The target is a Rieske (2Fe-2S) protein from Acidicapsa, possibly just one domain of it: MPELVRICAEAELPREGEVCEMADGALCVARVNGEIAVMSNVCPHNEGPLGQGMVEDGRVVCPYHGWAFDVKTGAALHNPTARVPIFEAVVRDGQLLVRPPERPE

Our starting binder is a nanobody of 118 residues: QVQLQESGGGLVQAGGSLRLSCAASGYILIISKTGWYRQAPGKEREFVAAITAGGTTKYADSVKGRFTISRDNAKNTVYLQMNSLKPEDTAVYYCAARLINEKEYGYWGQGTQVTVSS

Predicted complex (target, then binder):
Amino acid sequence: MPELVRICAEAELPREGEVCEMADGALCVARVNGEIAVMSNVCPHNEGPLGQGMVEDGRVVCPYHGWAFDVKTGAALHNPTARVPIFEAVVRDGQLLVRPPERPE
Amino acid sequence: QVQLQESGGGLVQAGGSLRLSCAASGYILIISKTGWYRQAPGKEREFVAAITAGGTTKYADSVKGRFTISRDNAKNTVYLQMNSLKPEDTAVYYCAARLINEKEYGYWGQGTQVTVSS
Repeated sequence: MPELVRICAEAELPREGEVCEMADGALCVARVNGEIAVMSNVCPHNEGPLGQGMVEDGRVVCPYHGWAFDVKTGAALHNPTARVPIFEAVVRDGQLLVRPPERPE
Repeated sequence: QVQLQESGGGLVQAGGSLRLSCAASGYILIISKTGWYRQAPGKEREFVAAITAGGTTKYADSVKGRFTISRDNAKNTVYLQMNSLKPEDTAVYYCAARLINEKEYGYWGQGTQVTVSS
């Protein structure tokens, strides 16, 4: 099972309603309704960098074509079969820690 | 665990081209950077090219303008397009992956031989 991995200090986390890239562009990190959400940075539509987009209505919006993804499920708003992998995330002892989703065989 | 498998090596005349592939499997969502290194007999392993998860690339001076690194996320594969090959490019080429929050490459493929004849 994947272990929790330290990503950054809490002070580096985005403010409410903001999104950013982490881990050399592997991760998109957002703060939505006071909680940190972490997902893969690659939009499943055309590989747009989600962390360069924005948060709108509680969703991360890709900068390329505006696809919006639910931060808890990763599901695209208007394309329900498209999903972004969501990482378990916790802030502990001043650090953001994440666990990648298990990738079944 | 991440596994890497190189392919695409072979024998080519100087001036020719080859495309190497590095296919990744396992927990690939945690790869932050993938690189190519090469080692000729009797020489130290040297950096060739790298690409980050965000798409940023870097090249050794000796290959700039001739080699291009790219990624296909749908196939979980990183490519090295090698053009205008020279005998000096002859080496075993290794793919390497670095995970999120790591400073060094922790996963390496077994290598693929590239031989460039005069």

We number each chain sequentially, with no antibody scheme. Every structure and every change in binding here is a model's prediction, and none is measured.

The site combines strand residues such as V5, I7, A26 and L27 with loops carrying D24, E47 and several prolines. In the binder's CDR1, Y27 rests against target P2 and E102, L29 against P85 and P101, and I30 against P100. In CDR2, the backbone of G54 hydrogen-bonds to that of target D24. From CDR3, R98 forms a salt bridge with D24, while I100 covers target V5, I7 and A23. Framework residue N73 hydrogen-bonds to target E47.

Each step mutates the binder's best design so far, which we call the reference.

## Step 1: I28V, T52K, Y105F

With I28V, T52K and Y105F together, predicted binding is stronger. Binder T52 only grazes target D24, whereas the longer, positively charged lysine lies against it and forms a salt bridge. Positions 28 and 105 have no lasting target contact before or after. The salt bridge is a plausible explanation, but this step cannot separate the three mutations. All of them enter the reference.

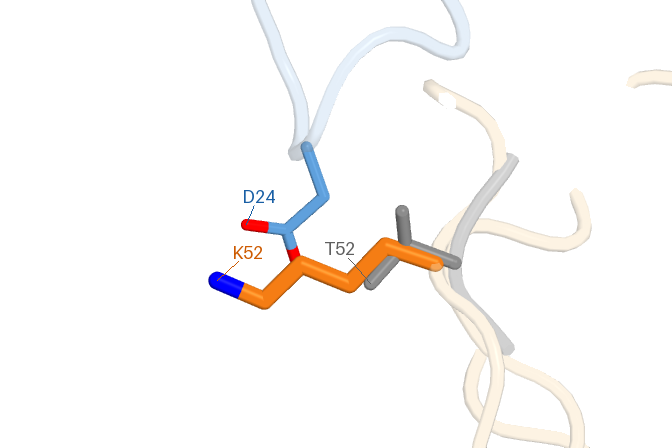
T52K beside target D24, with the old side chain in gray, the new one in orange and target residues in blue. In every panel, a dashed line is a polar contact in that particular model; the text goes by what most predictions agree on, which may be fewer bonds.

## Step 2: G54A

G54A, in CDR2, is expected to hurt. The backbone hydrogen bond to target D24 survives, and binder A53 even gains contact with target G25, so the contacts don't explain the loss. Glycine may allow a loop shape that is awkward for alanine. We keep G54.

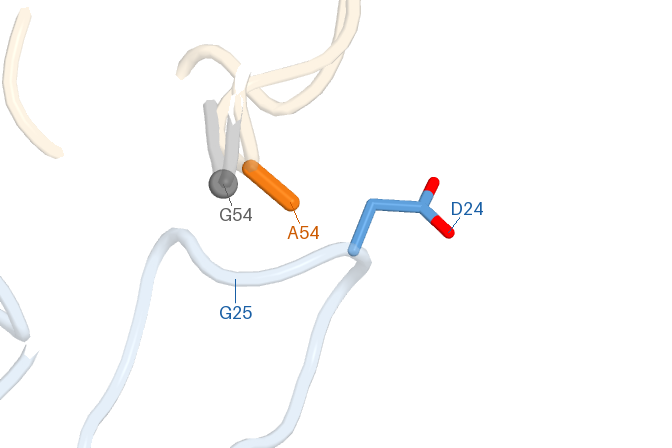
G54A with target D24 and G25.

## Step 3: K52T

K52T restores the original threonine and is predicted to be harmless, with essentially no change. Threonine still touches target D24 but forms no salt bridge. That charge pair therefore seems to add little, and it is unlikely to explain step 1 by itself. The reference retains K52.

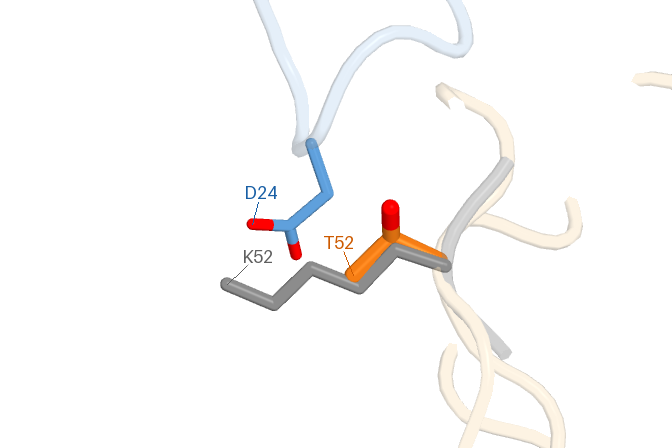
K52T next to target D24.

## Step 4: K52Y, A53F, N101Y

For K52Y, A53F and N101Y, predicted affinity is far lower. In the reference, K52 pairs with target D24, A53 bonds to the D24 backbone and touches A26, and CDR3's N101 meets target V5. The variant cannot be placed reliably, so its own contacts are unknown. Aromatic rings may crowd these spots, especially where a small alanine sits. We discard the set.

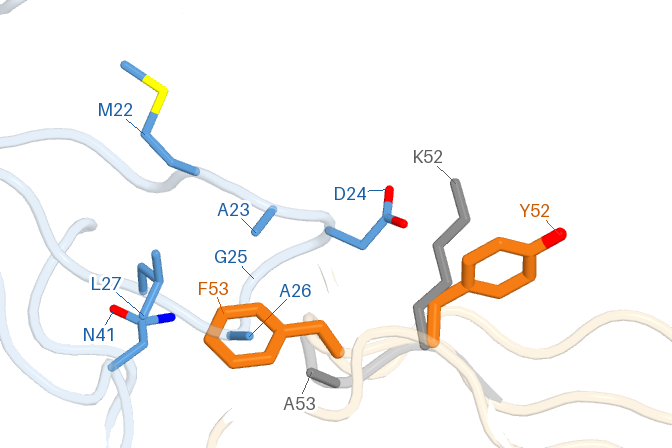
A53F and K52Y laid onto the earlier design's pose, near target residues M22 to L27 and N41.

## Step 5: G26A, S32V, G54P

Combining G26A, S32V and G54P is predicted to be very harmful, and the binding position becomes uncertain. Beforehand, binder G26 brushes target R103, while S32 and G54 both engage target D24. Proline restricts the backbone and lacks an amide hydrogen, so G54P is a suspect, particularly after step 2. The other mutations may contribute, and none is kept.

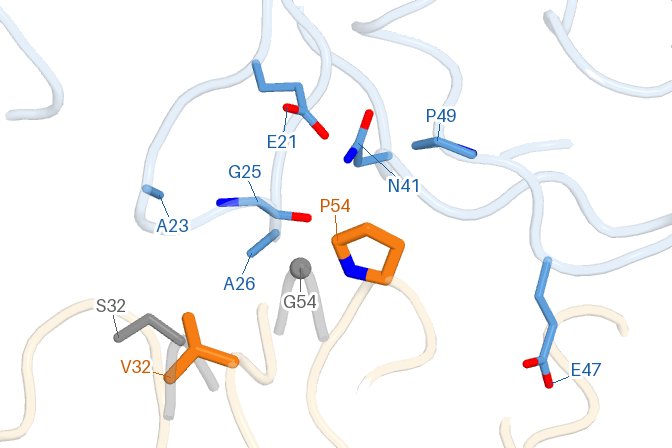
S32V and G54P among target residues including A23, G25, A26 and E47.

## Step 6: L29D

L29D alone makes predicted binding much weaker. This CDR1 leucine lies against target P85 and P101, whose rings offer a nonpolar surface. With aspartate, the model finds no convincing arrangement. The likely reason is that a short, charged side chain gives up the hydrophobic contact and is costly to bury. Leucine stays.

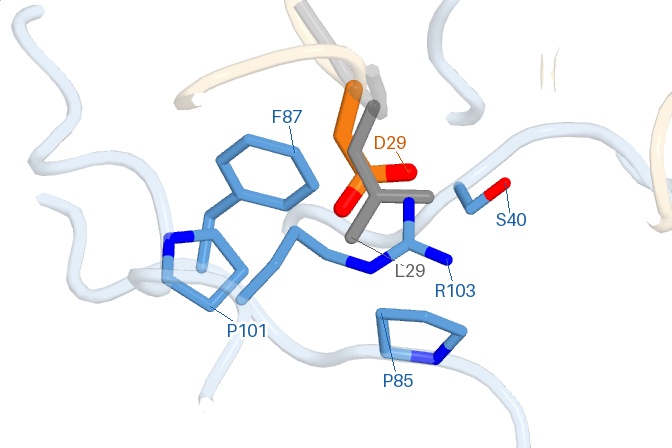
L29D facing target P85, F87 and P101.

## Step 7: S32P

S32P, also in CDR1, is expected to hurt badly. The serine sits against target D24, and the proline variant has no dependable placement. Proline removes a hydroxyl and constrains the backbone, either of which might upset the fit here. The reference is unchanged.

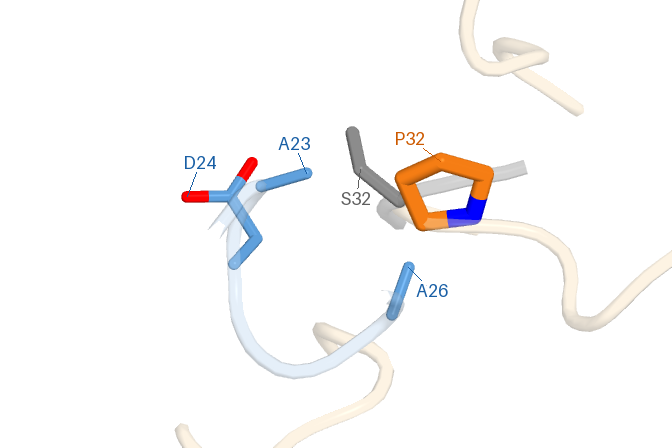
S32P alongside target A23, D24 and A26.

## Step 8: Y27F, K52H, A53G

Next come Y27F, K52H and A53G, and predicted affinity is much lower. The reference has Y27 against target P2 and R103, K52 at D24, and A53 at D24 and A26. The mutations remove a hydroxyl, a dependable positive charge and a methyl group, respectively, and the complex is no longer well defined. Step 3 argues against lost charge as the cause, but we cannot single out another. We drop all three.

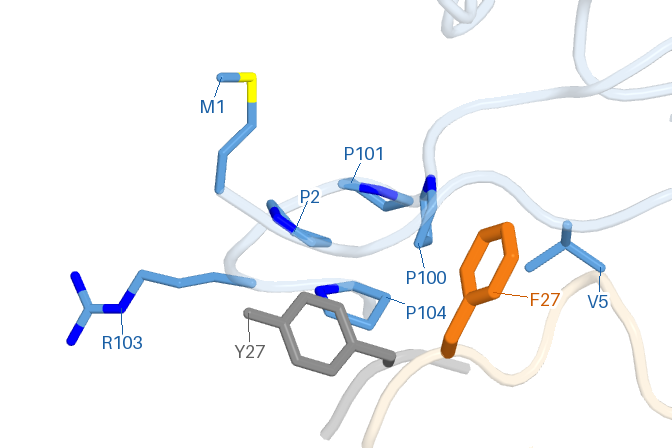
Y27F near target P2, P100, P101 and R103.

## Step 9: Y27F, I30F, N101E

Y27F, I30F and N101E leave predicted binding far weaker, with no trustworthy geometry to inspect. Besides altering Y27 again, they replace I30, which touches target F87 and P100, and N101, which touches target V5. A rigid ring may fit poorly at 30, and a charge may be unwelcome beside valine. These remain guesses, and the reference stands.

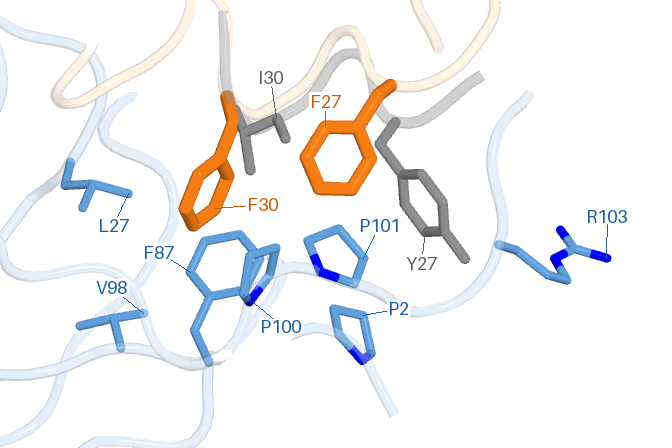
I30F and Y27F with target residues including P2, F87, P100 and R103.

## Step 10: Y27K, G54A, I100W

The set Y27K, G54A and I100W is predicted to be strongly harmful. Lysine replaces the ring beside target P2 and R103, bringing like charges near each other. Tryptophan may be too large for the place I100 occupies against target V5, I7 and A23. G54A is already unfavorable alone. Without a settled model of the complex we cannot divide the blame, and nothing carries forward.

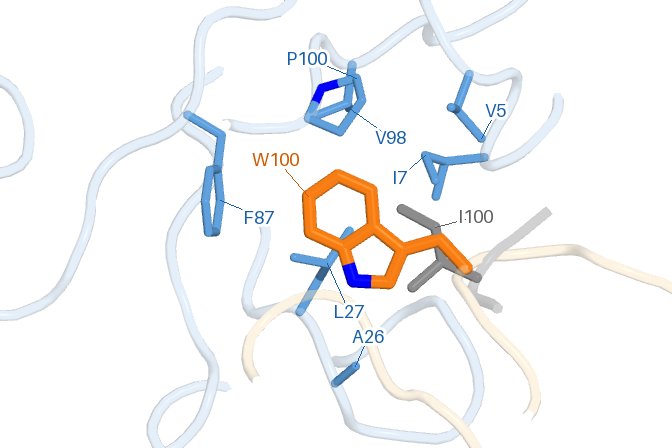
I100W among target residues including V5, I7, A26 and L27.

## Step 11: I30M

I30M, in CDR1, is expected to help. Isoleucine touches target F87 and P100; methionine keeps P100 and trades F87 for V5. Nearby, binder I100 shifts from target V5 and I7 toward A26 and L27, and binder G26 gains a backbone hydrogen bond to target R103. The flexible, unbranched side chain may let the loops settle more comfortably on this nonpolar surface. M30 joins the reference.

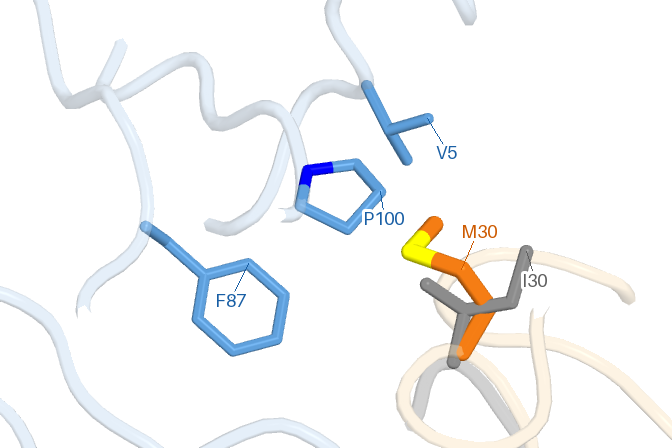
I30M with target V5, F87 and P100.

## Step 12: V28I, L29H, M30L

With V28I, L29H and M30L in CDR1, predicted affinity is sharply lower, and the binder's placement is in doubt. V28 only skims target R103, but L29 covers target P85 and P101, and M30 reaches V5 and P100. A more polar residue at 29 could be the problem, echoing step 6, although losing methionine may matter too. We reject the combination.

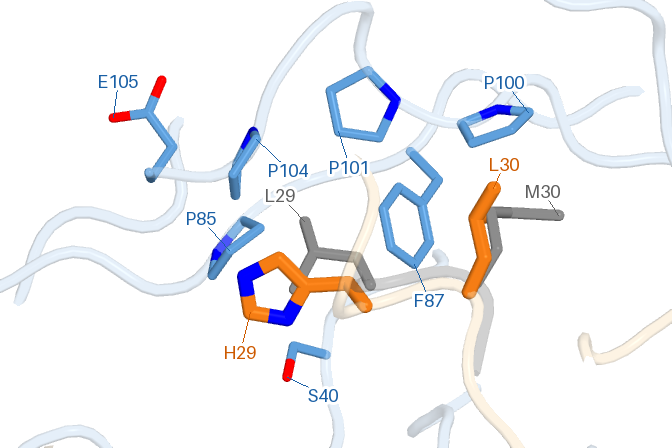
L29H and M30L near target P85, F87, P100 and P101.

## Step 13: K52T, I100L, N101V

K52T, I100L and N101V are together predicted to be helpful. T52 again touches target D24 without a salt bridge. Position 100 moves from target A23, A26 and L27 to V5, I7 and L27. Position 101 gives up target V5 and a hydrogen bond to the R6 backbone, and its valine meets I7 and A23.

Elsewhere, binder G26 loses its bond to target R103, M30 leaves target V5, and binder D72 no longer sits near the like charge of target E47. Since K52T is neutral in step 3, better hydrophobic packing by CDR3 is a reasonable inference, though neither mutation there is tested alone. This becomes the reference.

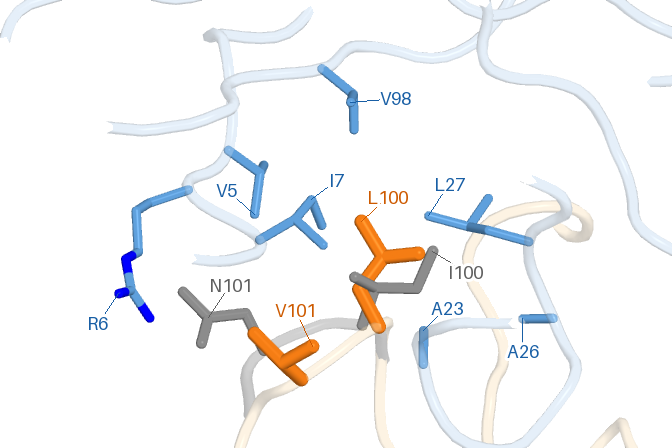
I100L and N101V with target residues including V5, I7, A23 and L27.

## Step 14: L29S, A53G, L100T

After L29S, A53G and L100T, predicted binding is much weaker. In the reference, L29 touches target P85, F87, P101 and E105; A53 touches G25 and A26; and L100 touches V5, I7 and L27. Each replacement strips away nonpolar surface, which may be why no clear binding mode emerges. None is adopted.

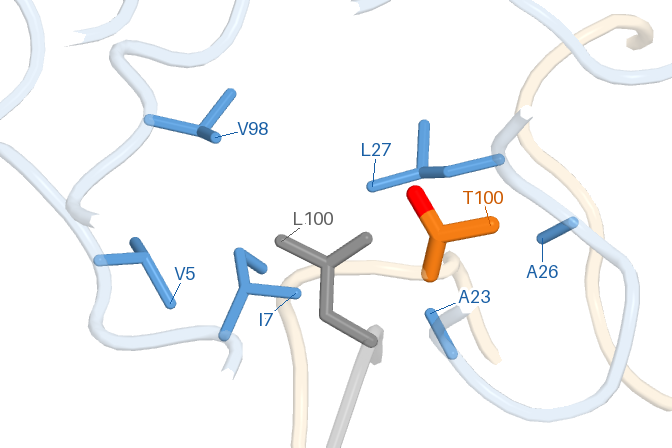
L100T facing target V5, I7, A23 and L27.

## Step 15: Y27Q, I31T, A53I

We expect Y27Q, I31T and A53I to hurt severely. Y27 now lies against target P2 and P100, I31 just reaches target A26, and A53 sits close to target D24, G25 and A26. The variant's position is unresolved. Glutamine may miss the ring's contact with the prolines, or isoleucine may be too bulky at 53. The reference holds.

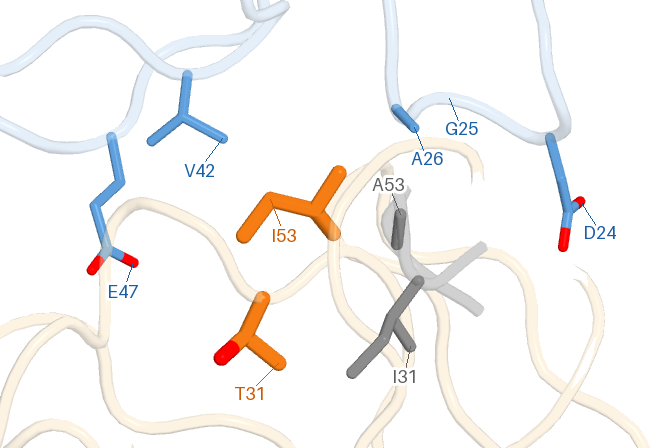
A53I and I31T near target D24, G25, A26, V42 and E47.

## Step 16: L29D, T34M, A53G

For L29D, T34M and A53G, predicted affinity is far lower, and the model offers no reliable complex. Aspartate again replaces the leucine at target P85, F87 and P101, while glycine removes the methyl beside target G25 and A26. Binder T34 has no regular target contact in the reference. Given step 6, L29D could account for the loss by itself. We set this variant aside.

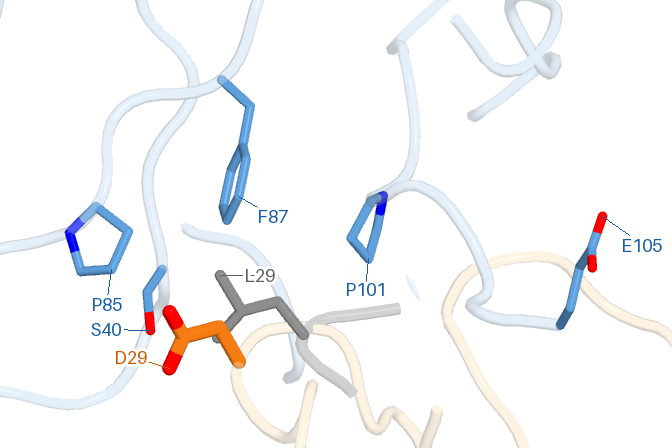
L29D with target S40, P85, F87, P101 and E105.

## What this target wants

The best design comes from step 13: QVQLQESGGGLVQAGGSLRLSCAASGYVLMISKTGWYRQAPGKEREFVAAITAGGTTKYADSVKGRFTISRDNAKNTVYLQMNSLKPEDTAVYYCAARLLVEKEFGYWGQGTQVTVSS

It carries I28V, I30M, I100L, N101V and Y105F, with position 52 back to threonine. Its interface is modelled with confidence, and predicted binding is much stronger than at the start.

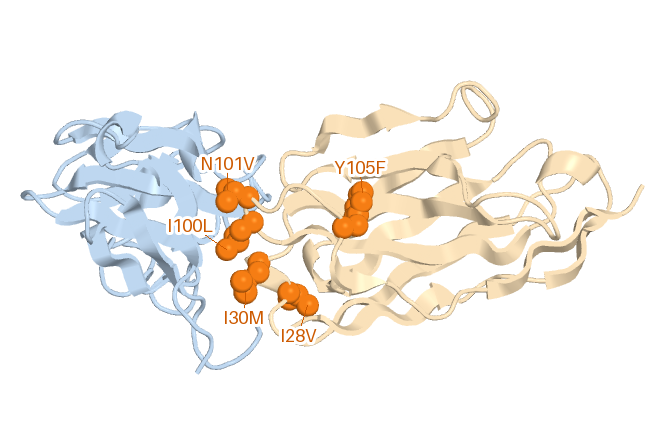
The final complex, with the target in pale blue, the binder in pale orange and side chains that differ from the start as orange spheres.

The predictions favor moderately sized hydrophobic side chains on two patches. In CDR1, that means leucine at 29 against target P85, F87 and P101, and methionine at 30 against P100, with Y27 alongside at P2. In CDR3, it means leucine at 100 and valine at 101 over target V5, I7, A23 and L27.

Around target D24, they favor small residues: S32, plus A53 and G54 with their backbone hydrogen bonds. Position 52 accepts threonine or lysine. The salt bridge from R98 to target D24 and the hydrogen bond from N73 to target E47 are present at both start and finish, though never tested.

The clearest things to avoid are aspartate at 29, proline at 32 and alanine at 54, each predicted to be harmful alone. Replacing Y27 or A53, or putting aromatic rings at 30, 100 or 101, also looks risky, but that evidence comes only from combined mutations.